Antibody variants against a DUF4258 domain-containing protein

The target is a DUF4258 domain-containing protein, with this sequence: MNNPHRLTKADLDTVRISRHAREVMARRAIAEVDVARTLVNGSSHPHKGLRRYILGDLCVVFAPDDRVVVTVLLFTEERWTDEDARRR

The starting antibody Fv, numbered sequentially along each of its heavy and light chains, is: VH: QVQLVQSGAEVKKPGASVKVSCKASGYTFTDYDMHWVRQAPGQGLEWMGYIDDGNGETSYHQNFKDRVTMTRDTSISTAYMELSRLRSDDTAVYYCARSLLHSFLKKGMAIWGQGTTVTVSS VL: DIVMSQSPSSLSASVGDRVTITCKSSQSLYYNFQRTYLLAWYQQKPGKSPKLLIYWASKRASGVPDRFSGSGSGTDFTLTISSLQPEDFATYYCQQAKKGYTFGQGTKLEIK

Structure prediction before any mutation:
């Protein structure tokens, strides 16, 4: 299905992960496979000119025009819920 | 032990189809891609495509796109490759090969089946 | 398609020799998502399935002897066997995974 916001595994060939996102991934022990799975299988939501891909505890923040992962966020019981509530 | 066991040799006439099976054991079948690679007598390796054994997504090389169908049955951990409208130059050994990493990452093909000889002759 | 070219096509060498096989791709094999070059090397003996030797241009697969090493970047890659052993006489293939999966034509390494 050609959902304009869904990424396929082949689409990942042109996706970059920013230096900032890599630093966050290292600090939070987020693996590249977790980012890939979230981009392909996660639900997609617009947010302030970016897109958030969400799967389980992981949110991948993607800039569709540049095709770059800007950052990653992990759900915590308190912090992620607050941000998620404000975004709605 | 991780293992891929392929179905036996096949002899086909031009215009027929062949379906080769690849039964996996020793690992979580649905976590990986299964590649199909063939090798004609005296020739090099030729990648045909892959299937994601978890979600069924396929990617085929342009040369096979119109004639190949890759499927899998997760209940018996088995991948299949079907090649239709066979020609004499489809005579080859057909291999299944599992990716080294999860289906979302690229690394190489670490586990290979024993190969299935398909002979196409009148 | 990314075209993969190996050289030499065949090579004759003696036990103990250092051998080098090269592989060139028509496009850079750098993959930003994984921060690596998507280039692998395989060994194949007659009548046998290929065996993975090197992935990501330079990483040895599990159980591969230290005498096998890979190097290179961009479009130019090298497989080196530092001290050739009798069991190393085989055909070697490079393979890109950046866009589809394409093998080089192979390099046959024969005993002298």
């Amino acid at each position: 299905m050609n959902n304009p916001h869904r990424l396929t595994k082949a689409d990942l060939d042109t996706v970059r992960i920013s230096r900032h996102a890599r630093e966050v991934m290292a600090r939070r022990a987020i693996a590249e496979v977790d980012v890939a799975r979230t981009l392909v299988n996660g639900s997609s939501h617009p947010h302030k000119g970016l897109r958030r891909y969400i799967l389980g505890d992981l949110c991948v923040v993607f800039a569709p025009d540049d095709r770059v992962v800007v950052t990653v966020l992990l759900f915590t019981e308190e912090r992620w819920t607050d941000e998620d509530a404000r975004r709605r | 032990q991780v293992q891929l066991v392929q179905s036996g040799a096949e002899v086909k006439k031009p215009g027929a189809s062949v379906k080769v099976s690849c039964k996996a054991s020793g690992y979580t079948f649905t976590d990986y891609d299964m590649h199909w690679v063939r090798q004609a007598p005296g020739q090099g390796l030729e990648w045909m495509g892959y299937i994601d054994d978890g979600n069924g997504e396929t990617s085929y090389h342009q040369n096979f796109k119109d004639r190949v169908t890759m499927t899998r049955d997760t209940s018996i951990s088995t991948a299949y490759m079907e090649l239709s409208r066979l020609r004499s130059d489809d005579t080859a050994v057909y291999y299944c090969a599992r990716s080294l990493l999860h289906s979302f990452l690229k690394k190489g093909m670490a586990i290979w089946g024993q190969g299935t000889t398909v002979t196409v002759s009148s | 398609d990314i075209v993969m070219s190996q050289s030499p096509s065949s090579l004759s060498a003696s036990v103990g020799d250092r051998v080098t096989i090269t592989c060139k791709s028509s496009q850079s094999l750098y993959y930003n998502f994984q921060r690596t070059y998507l280039l692998a090397w395989y060994q194949q003996k007659p009548g046998k399935s290929p065996k993975l030797l090197i992935y990501w241009a330079s990483k040895r697969a599990s159980g591969v002897p230290d005498r096998f090493s890979g190097s290179g970047s961009g479009t130019d890659f090298t497989l080196t066997i530092s001290s050739l052993q009798p069991e190393d006489f085989a055909t070697y293939y490079c393979q890109q995974a950046k866009k589809g999966y394409t093998f080089g034509q192979g390099t046959k390494l024969e005993i002298k």

All structures and binding outcomes here are computed predictions, not measurements.

1. Is the antibody with light Asn32 to Tyr a better binder than the starting design? No, it is predicted to be poorer. In CDR-L1, Asn32 lies against target Arg16, hydrogen-bonds to the backbone of target Ile17, and bonds to target Arg22 through its own backbone. The tyrosine cannot be placed reliably, but its large ring may be too bulky beside this target loop. The start remains the working design.

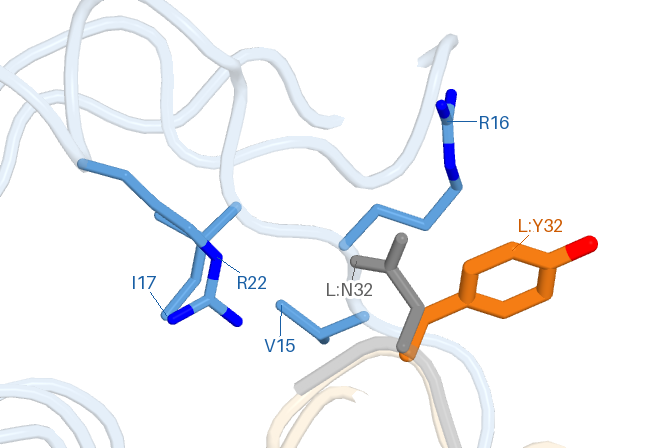
Light Asn32 to Tyr near target Val15, Arg16, Ile17 and Arg22, with the old side chain gray, the new one orange and target residues blue. In every panel, a dashed line is a polar contact in that particular model; a bond that most other predictions lack is treated as absent in the text.

2. How would binding shift with light Asn32 to Pro? It is predicted to strengthen. Proline keeps the contact with target Arg16 and gives up the asparagine's hydrogen bonds, while neighboring light Phe33 gains a backbone-to-backbone hydrogen bond with target Val15. Compact and rigid, proline may hold CDR-L1 in a shape that pairs well with the target loop. The mutation joins the working design.

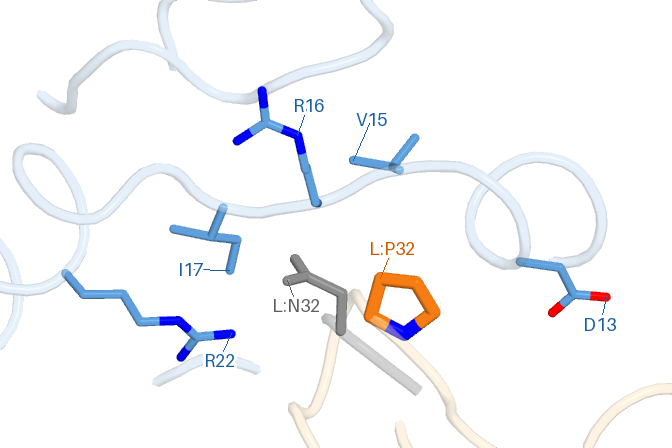
Light Asn32 to Pro, with target Asp13, Val15, Arg16, Ile17 and Arg22.

3. What is the net effect of changing heavy His102 to Ile? A large loss in predicted binding. This CDR-H3 histidine rests against Val33 on a target helix. Isoleucine might seem a natural partner for valine, but the variant has no trustworthy modelled arrangement, and the contacts do not explain the loss. Perhaps a flat ring fits where a branched side chain cannot. His102 stays.

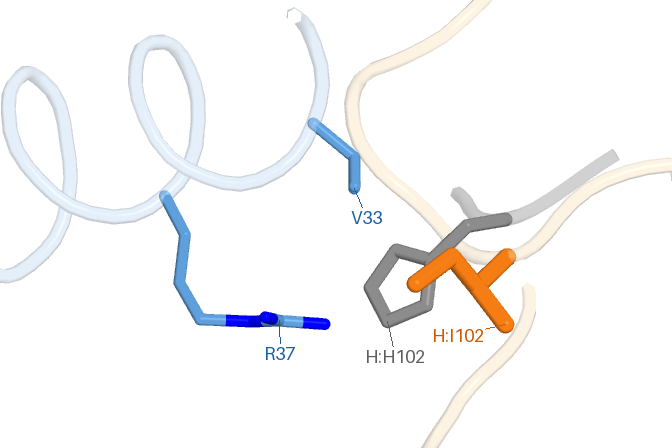
Heavy His102 to Ile, beside target Val33 and Arg37.

4. Does heavy Phe104 to Asp help or hurt binding? It hurts badly in the prediction. Phe104, also in CDR-H3, nestles among target Lys9, Ala36, Arg37 and Val40, all in helices. Although lysine and arginine have charged tips, their hydrocarbon stems can join alanine and valine in a greasy surface. Where aspartate would sit is uncertain, but it probably covers this surface poorly and pays a price for burying its charge. The mutation is dropped.

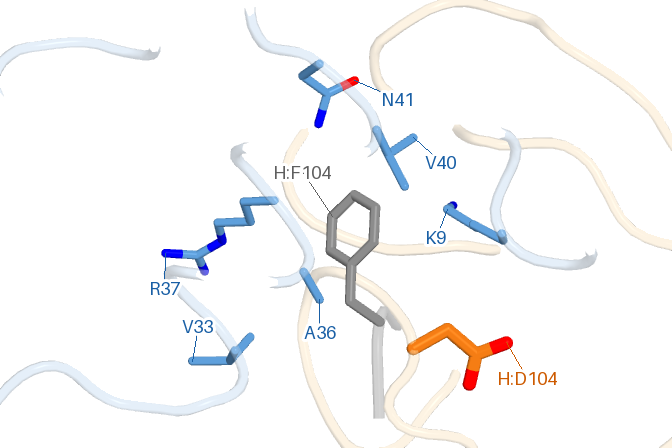
Heavy Phe104 to Asp, among target Lys9, Val33, Ala36, Arg37, Val40 and Asn41.

5. Is heavy Phe104 to His tolerated without loss of affinity? No, predicted affinity falls sharply. Histidine keeps a flat ring, but the model cannot say whether it keeps phenylalanine's contacts with target Lys9, Ala36, Arg37 and Val40. Its ring nitrogens need hydrogen-bond partners, which this patch may not supply, so a ring alone seems insufficient. The working design is unchanged.

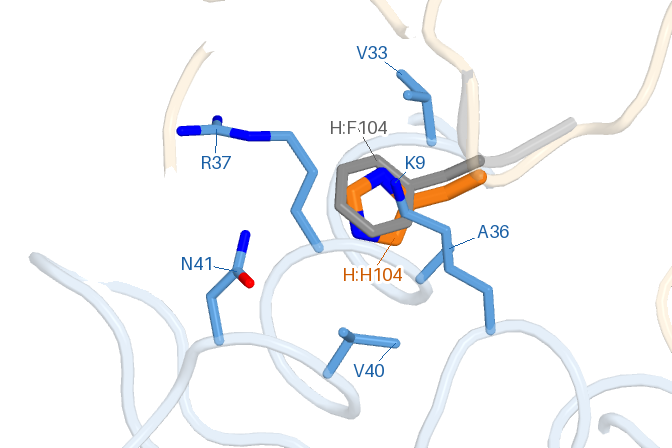
Heavy Phe104 to His, with target Lys9, Ala36, Arg37 and Val40 among the surrounding residues.

6. Does light Tyr31 to Trp make a better binder than the working design? No, it is expected to make a far poorer one. In CDR-L1, Tyr31 leans on the target helix at Leu12 and Asp13 and hydrogen-bonds to that aspartate. Tryptophan's position is unresolved. It is broader and has no hydroxyl, so it plausibly spoils both the fit and the hydrogen bond. Tyr31 is retained.

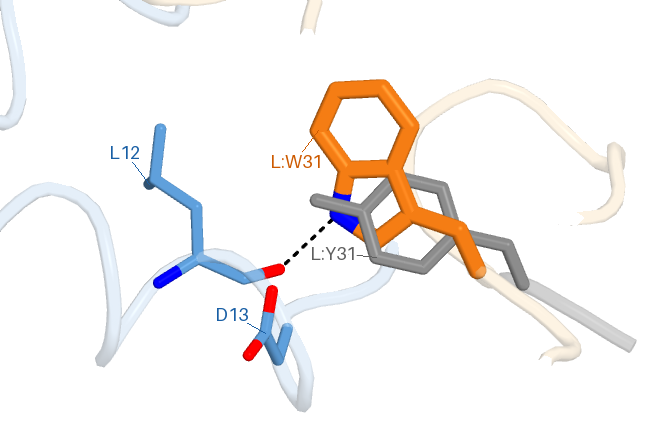
Light Tyr31 to Trp, next to target Leu12 and Asp13.

7. How would binding change if the antibody took on heavy Phe104 to Tyr? It is predicted to weaken greatly. The only addition is a hydroxyl on the ring that meets target Lys9, Ala36, Arg37 and Val40. With no dependable structure for the variant, the cause must be inferred: the site may lack room for the hydroxyl, or may disfavor polar groups, as aspartate and histidine also suggest. Tyrosine is not carried forward.

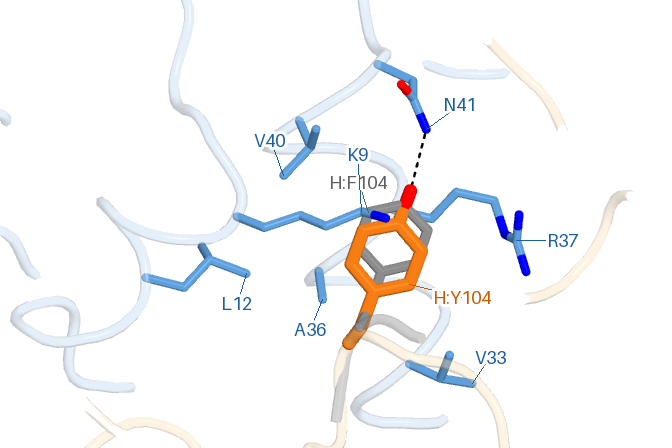
Heavy Phe104 to Tyr, amid target Lys9, Leu12, Val33, Ala36, Arg37, Val40 and Asn41.

8. What is the net effect on binding of heavy Ser103 to Asp? A large computed loss. In the working design, this CDR-H3 serine only grazes target Lys9. An acid near a lysine sounds attractive, but heavy Asp33 and Asp52 already form salt bridges with it. The new aspartate cannot be located with confidence; it may crowd negative charges together or disturb the loop's shape. Ser103 remains.

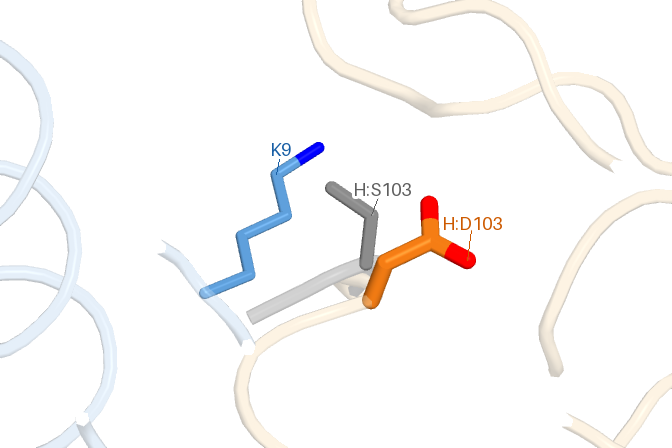
Heavy Ser103 to Asp, near target Lys9.

9. Does light Phe33 to Arg hurt or help? It is predicted to hurt severely. This CDR-L1 phenylalanine sits against target Val15, Ile17, Val35 and Ala36, a hydrophobic patch spanning a loop and a helix, while its backbone hydrogen-bonds to target Val15 and Arg22. Arginine's own contacts are uncertain. Its charged tip probably suits this nonpolar patch poorly, particularly with target arginines nearby. The working design keeps Phe33.

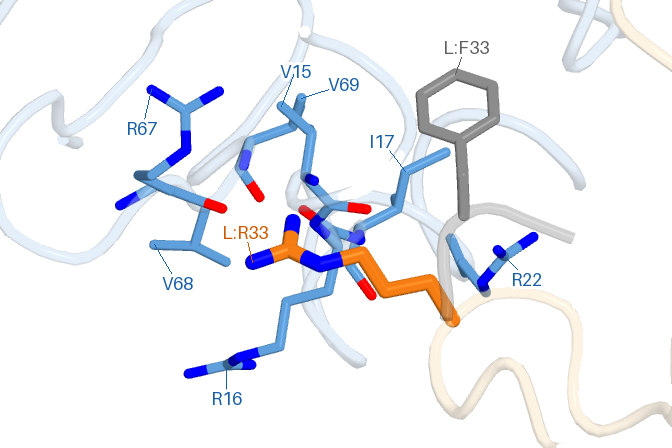
Light Phe33 to Arg, laid onto the working design's pose, with target residues including Val15, Arg16, Ile17 and Arg22.

10. Can the antibody accept heavy Tyr50 to Trp without losing affinity? Yes, with predicted affinity about the same. Tyr50 in CDR-H2 makes only glancing contact with target Lys9, whereas tryptophan lies more fully against it. Heavy Glu57 also comes to touch that lysine and hydrogen-bond to its backbone, and light Tyr31 gains a hydrogen bond to the backbone of target Leu12. Added contacts evidently need not improve a design, and Tyr50 stays.

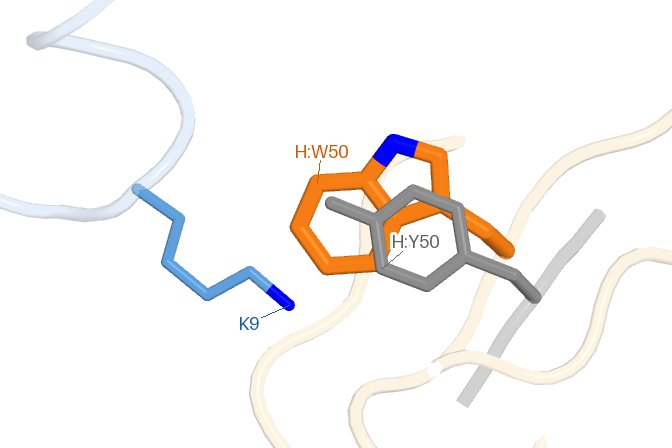
Heavy Tyr50 to Trp, beside target Lys9.

11. Is the heavy Leu105 to Phe version a better binder than the working design? No, it is modelled as much poorer. Leu105 in CDR-H3 presses against Glu32 and Val33 on a target helix. Phenylalanine is hydrophobic too, but finds no well-defined placement. The likely difficulty is shape, since a wide, rigid ring may not fit where leucine does. Leu105 is kept.

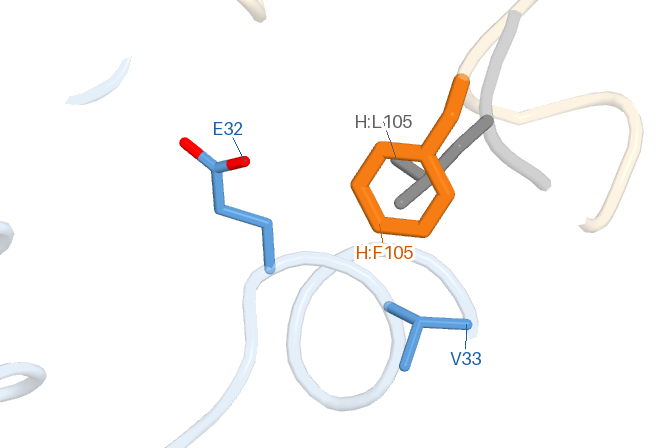
Heavy Leu105 to Phe, with target Glu32 and Val33.

12. How would binding shift with heavy Phe104 to Leu? It is predicted to strengthen greatly. Leucine still meets target Lys9, Ala36 and Arg37, though it no longer reaches target Val40, so the contacts alone do not explain the gain. Taken with aspartate, histidine and tyrosine, the result suggests that this site prefers a wholly nonpolar side chain, and that a smaller one may let CDR-H3 settle more comfortably. Leu104 enters the working design alongside light Pro32.

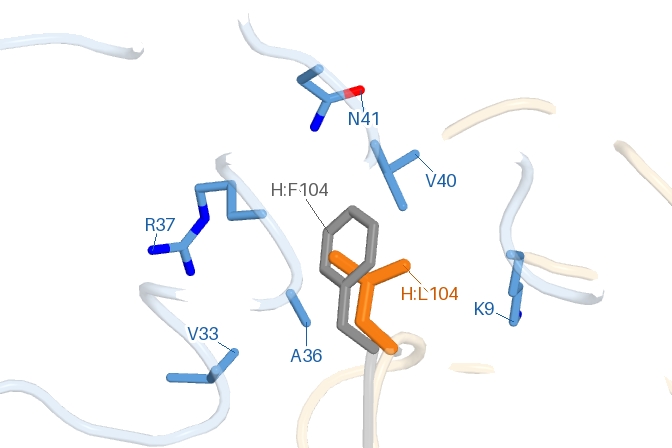
Heavy Phe104 to Leu, among target Lys9, Val33, Ala36, Arg37, Val40 and Asn41.

13. With heavy Leu104 in place, what is the net effect of light Tyr31 to Trp? Again, a large loss in predicted binding. Tyr31 still touches and hydrogen-bonds to target Asp13, and tryptophan again cannot be positioned reliably. The same result in both backgrounds suggests a local preference for tyrosine's size and hydroxyl. The working design keeps Tyr31.

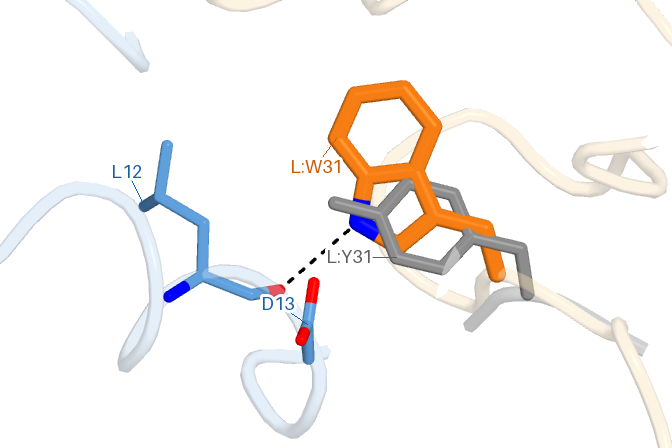
Light Tyr31 to Trp, shown with target Leu12 and Asp13.

14. Does heavy Lys107 to Ser help or hurt binding? It helps greatly in the prediction. Neither residue makes lasting contact with the target from this CDR-H3 position, so contacts offer no explanation. A small, neutral side chain might relieve crowding or charge repulsion next to heavy Lys106, which forms a salt bridge with target Asp13, but that is conjecture. Ser107 is carried forward.

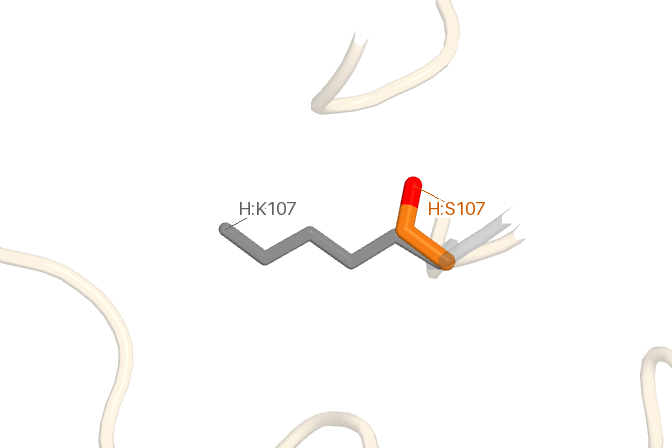
Heavy Lys107 to Ser, with no target residue close enough to be drawn.

15. Is light Arg35 to Asn tolerated without loss of affinity? Yes, computed affinity is essentially unchanged. Arg35 in CDR-L1 lies against target Arg22, bringing positive charges close together. The shorter, neutral asparagine removes that pairing but scarcely reaches the target arginine, so reduced repulsion and lost packing may cancel. The working design retains Arg35.

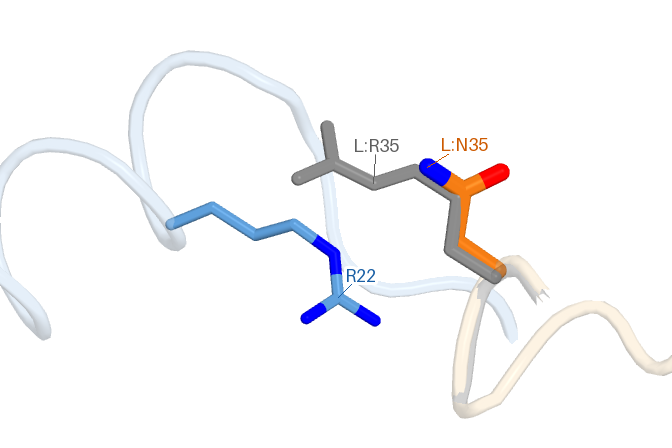
Light Arg35 to Asn, near target Arg22.

The best design overall combines light Asn32 to Pro, heavy Phe104 to Leu and heavy Lys107 to Ser. Its interface is modelled with confidence, and it is predicted to bind far better than the start.

Its sequence is: VH: QVQLVQSGAEVKKPGASVKVSCKASGYTFTDYDMHWVRQAPGQGLEWMGYIDDGNGETSYHQNFKDRVTMTRDTSISTAYMELSRLRSDDTAVYYCARSLLHSLLKSGMAIWGQGTTVTVSS VL: DIVMSQSPSSLSASVGDRVTITCKSSQSLYYPFQRTYLLAWYQQKPGKSPKLLIYWASKRASGVPDRFSGSGSGTDFTLTISSLQPEDFATYYCQQAKKGYTFGQGTKLEIK

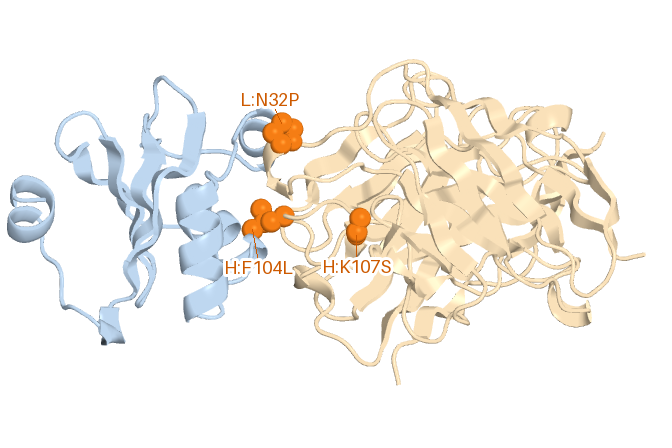
The whole final complex, with the target pale blue, the antibody pale orange and the side chains that differ from the start as orange spheres.

Against this target, the predictions favor a CDR-H3 that fits closely onto the helices. Heavy position 104 does best with nonpolar leucine against target Lys9, Ala36 and Arg37. Heavy His102 and Leu105 cover target Val33, and the small heavy Ser103 hydrogen-bonds to target Lys9 through its backbone. Complementary charges surround them, with heavy Asp33 and Asp52 pairing with target Lys9 and heavy Lys106 with target Asp13, though no trial tests these salt bridges. At heavy 107, serine is favored over lysine despite making no steady contact.

In CDR-L1, the predictions favor tyrosine at light 31 to hydrogen-bond with target Asp13, compact proline at light 32 beside target Arg16, and phenylalanine at light 33 on the hydrophobic patch around target Val15 and Ile17. Heavy 50 and light 35 each tolerate the replacement tried, without benefit. The changes to avoid, on these predictions, are polar or charged side chains at heavy 104, arginine at light 33, aspartate at heavy 103, isoleucine at heavy 102, and bulkier aromatic side chains at light 31, light 32 and heavy 105.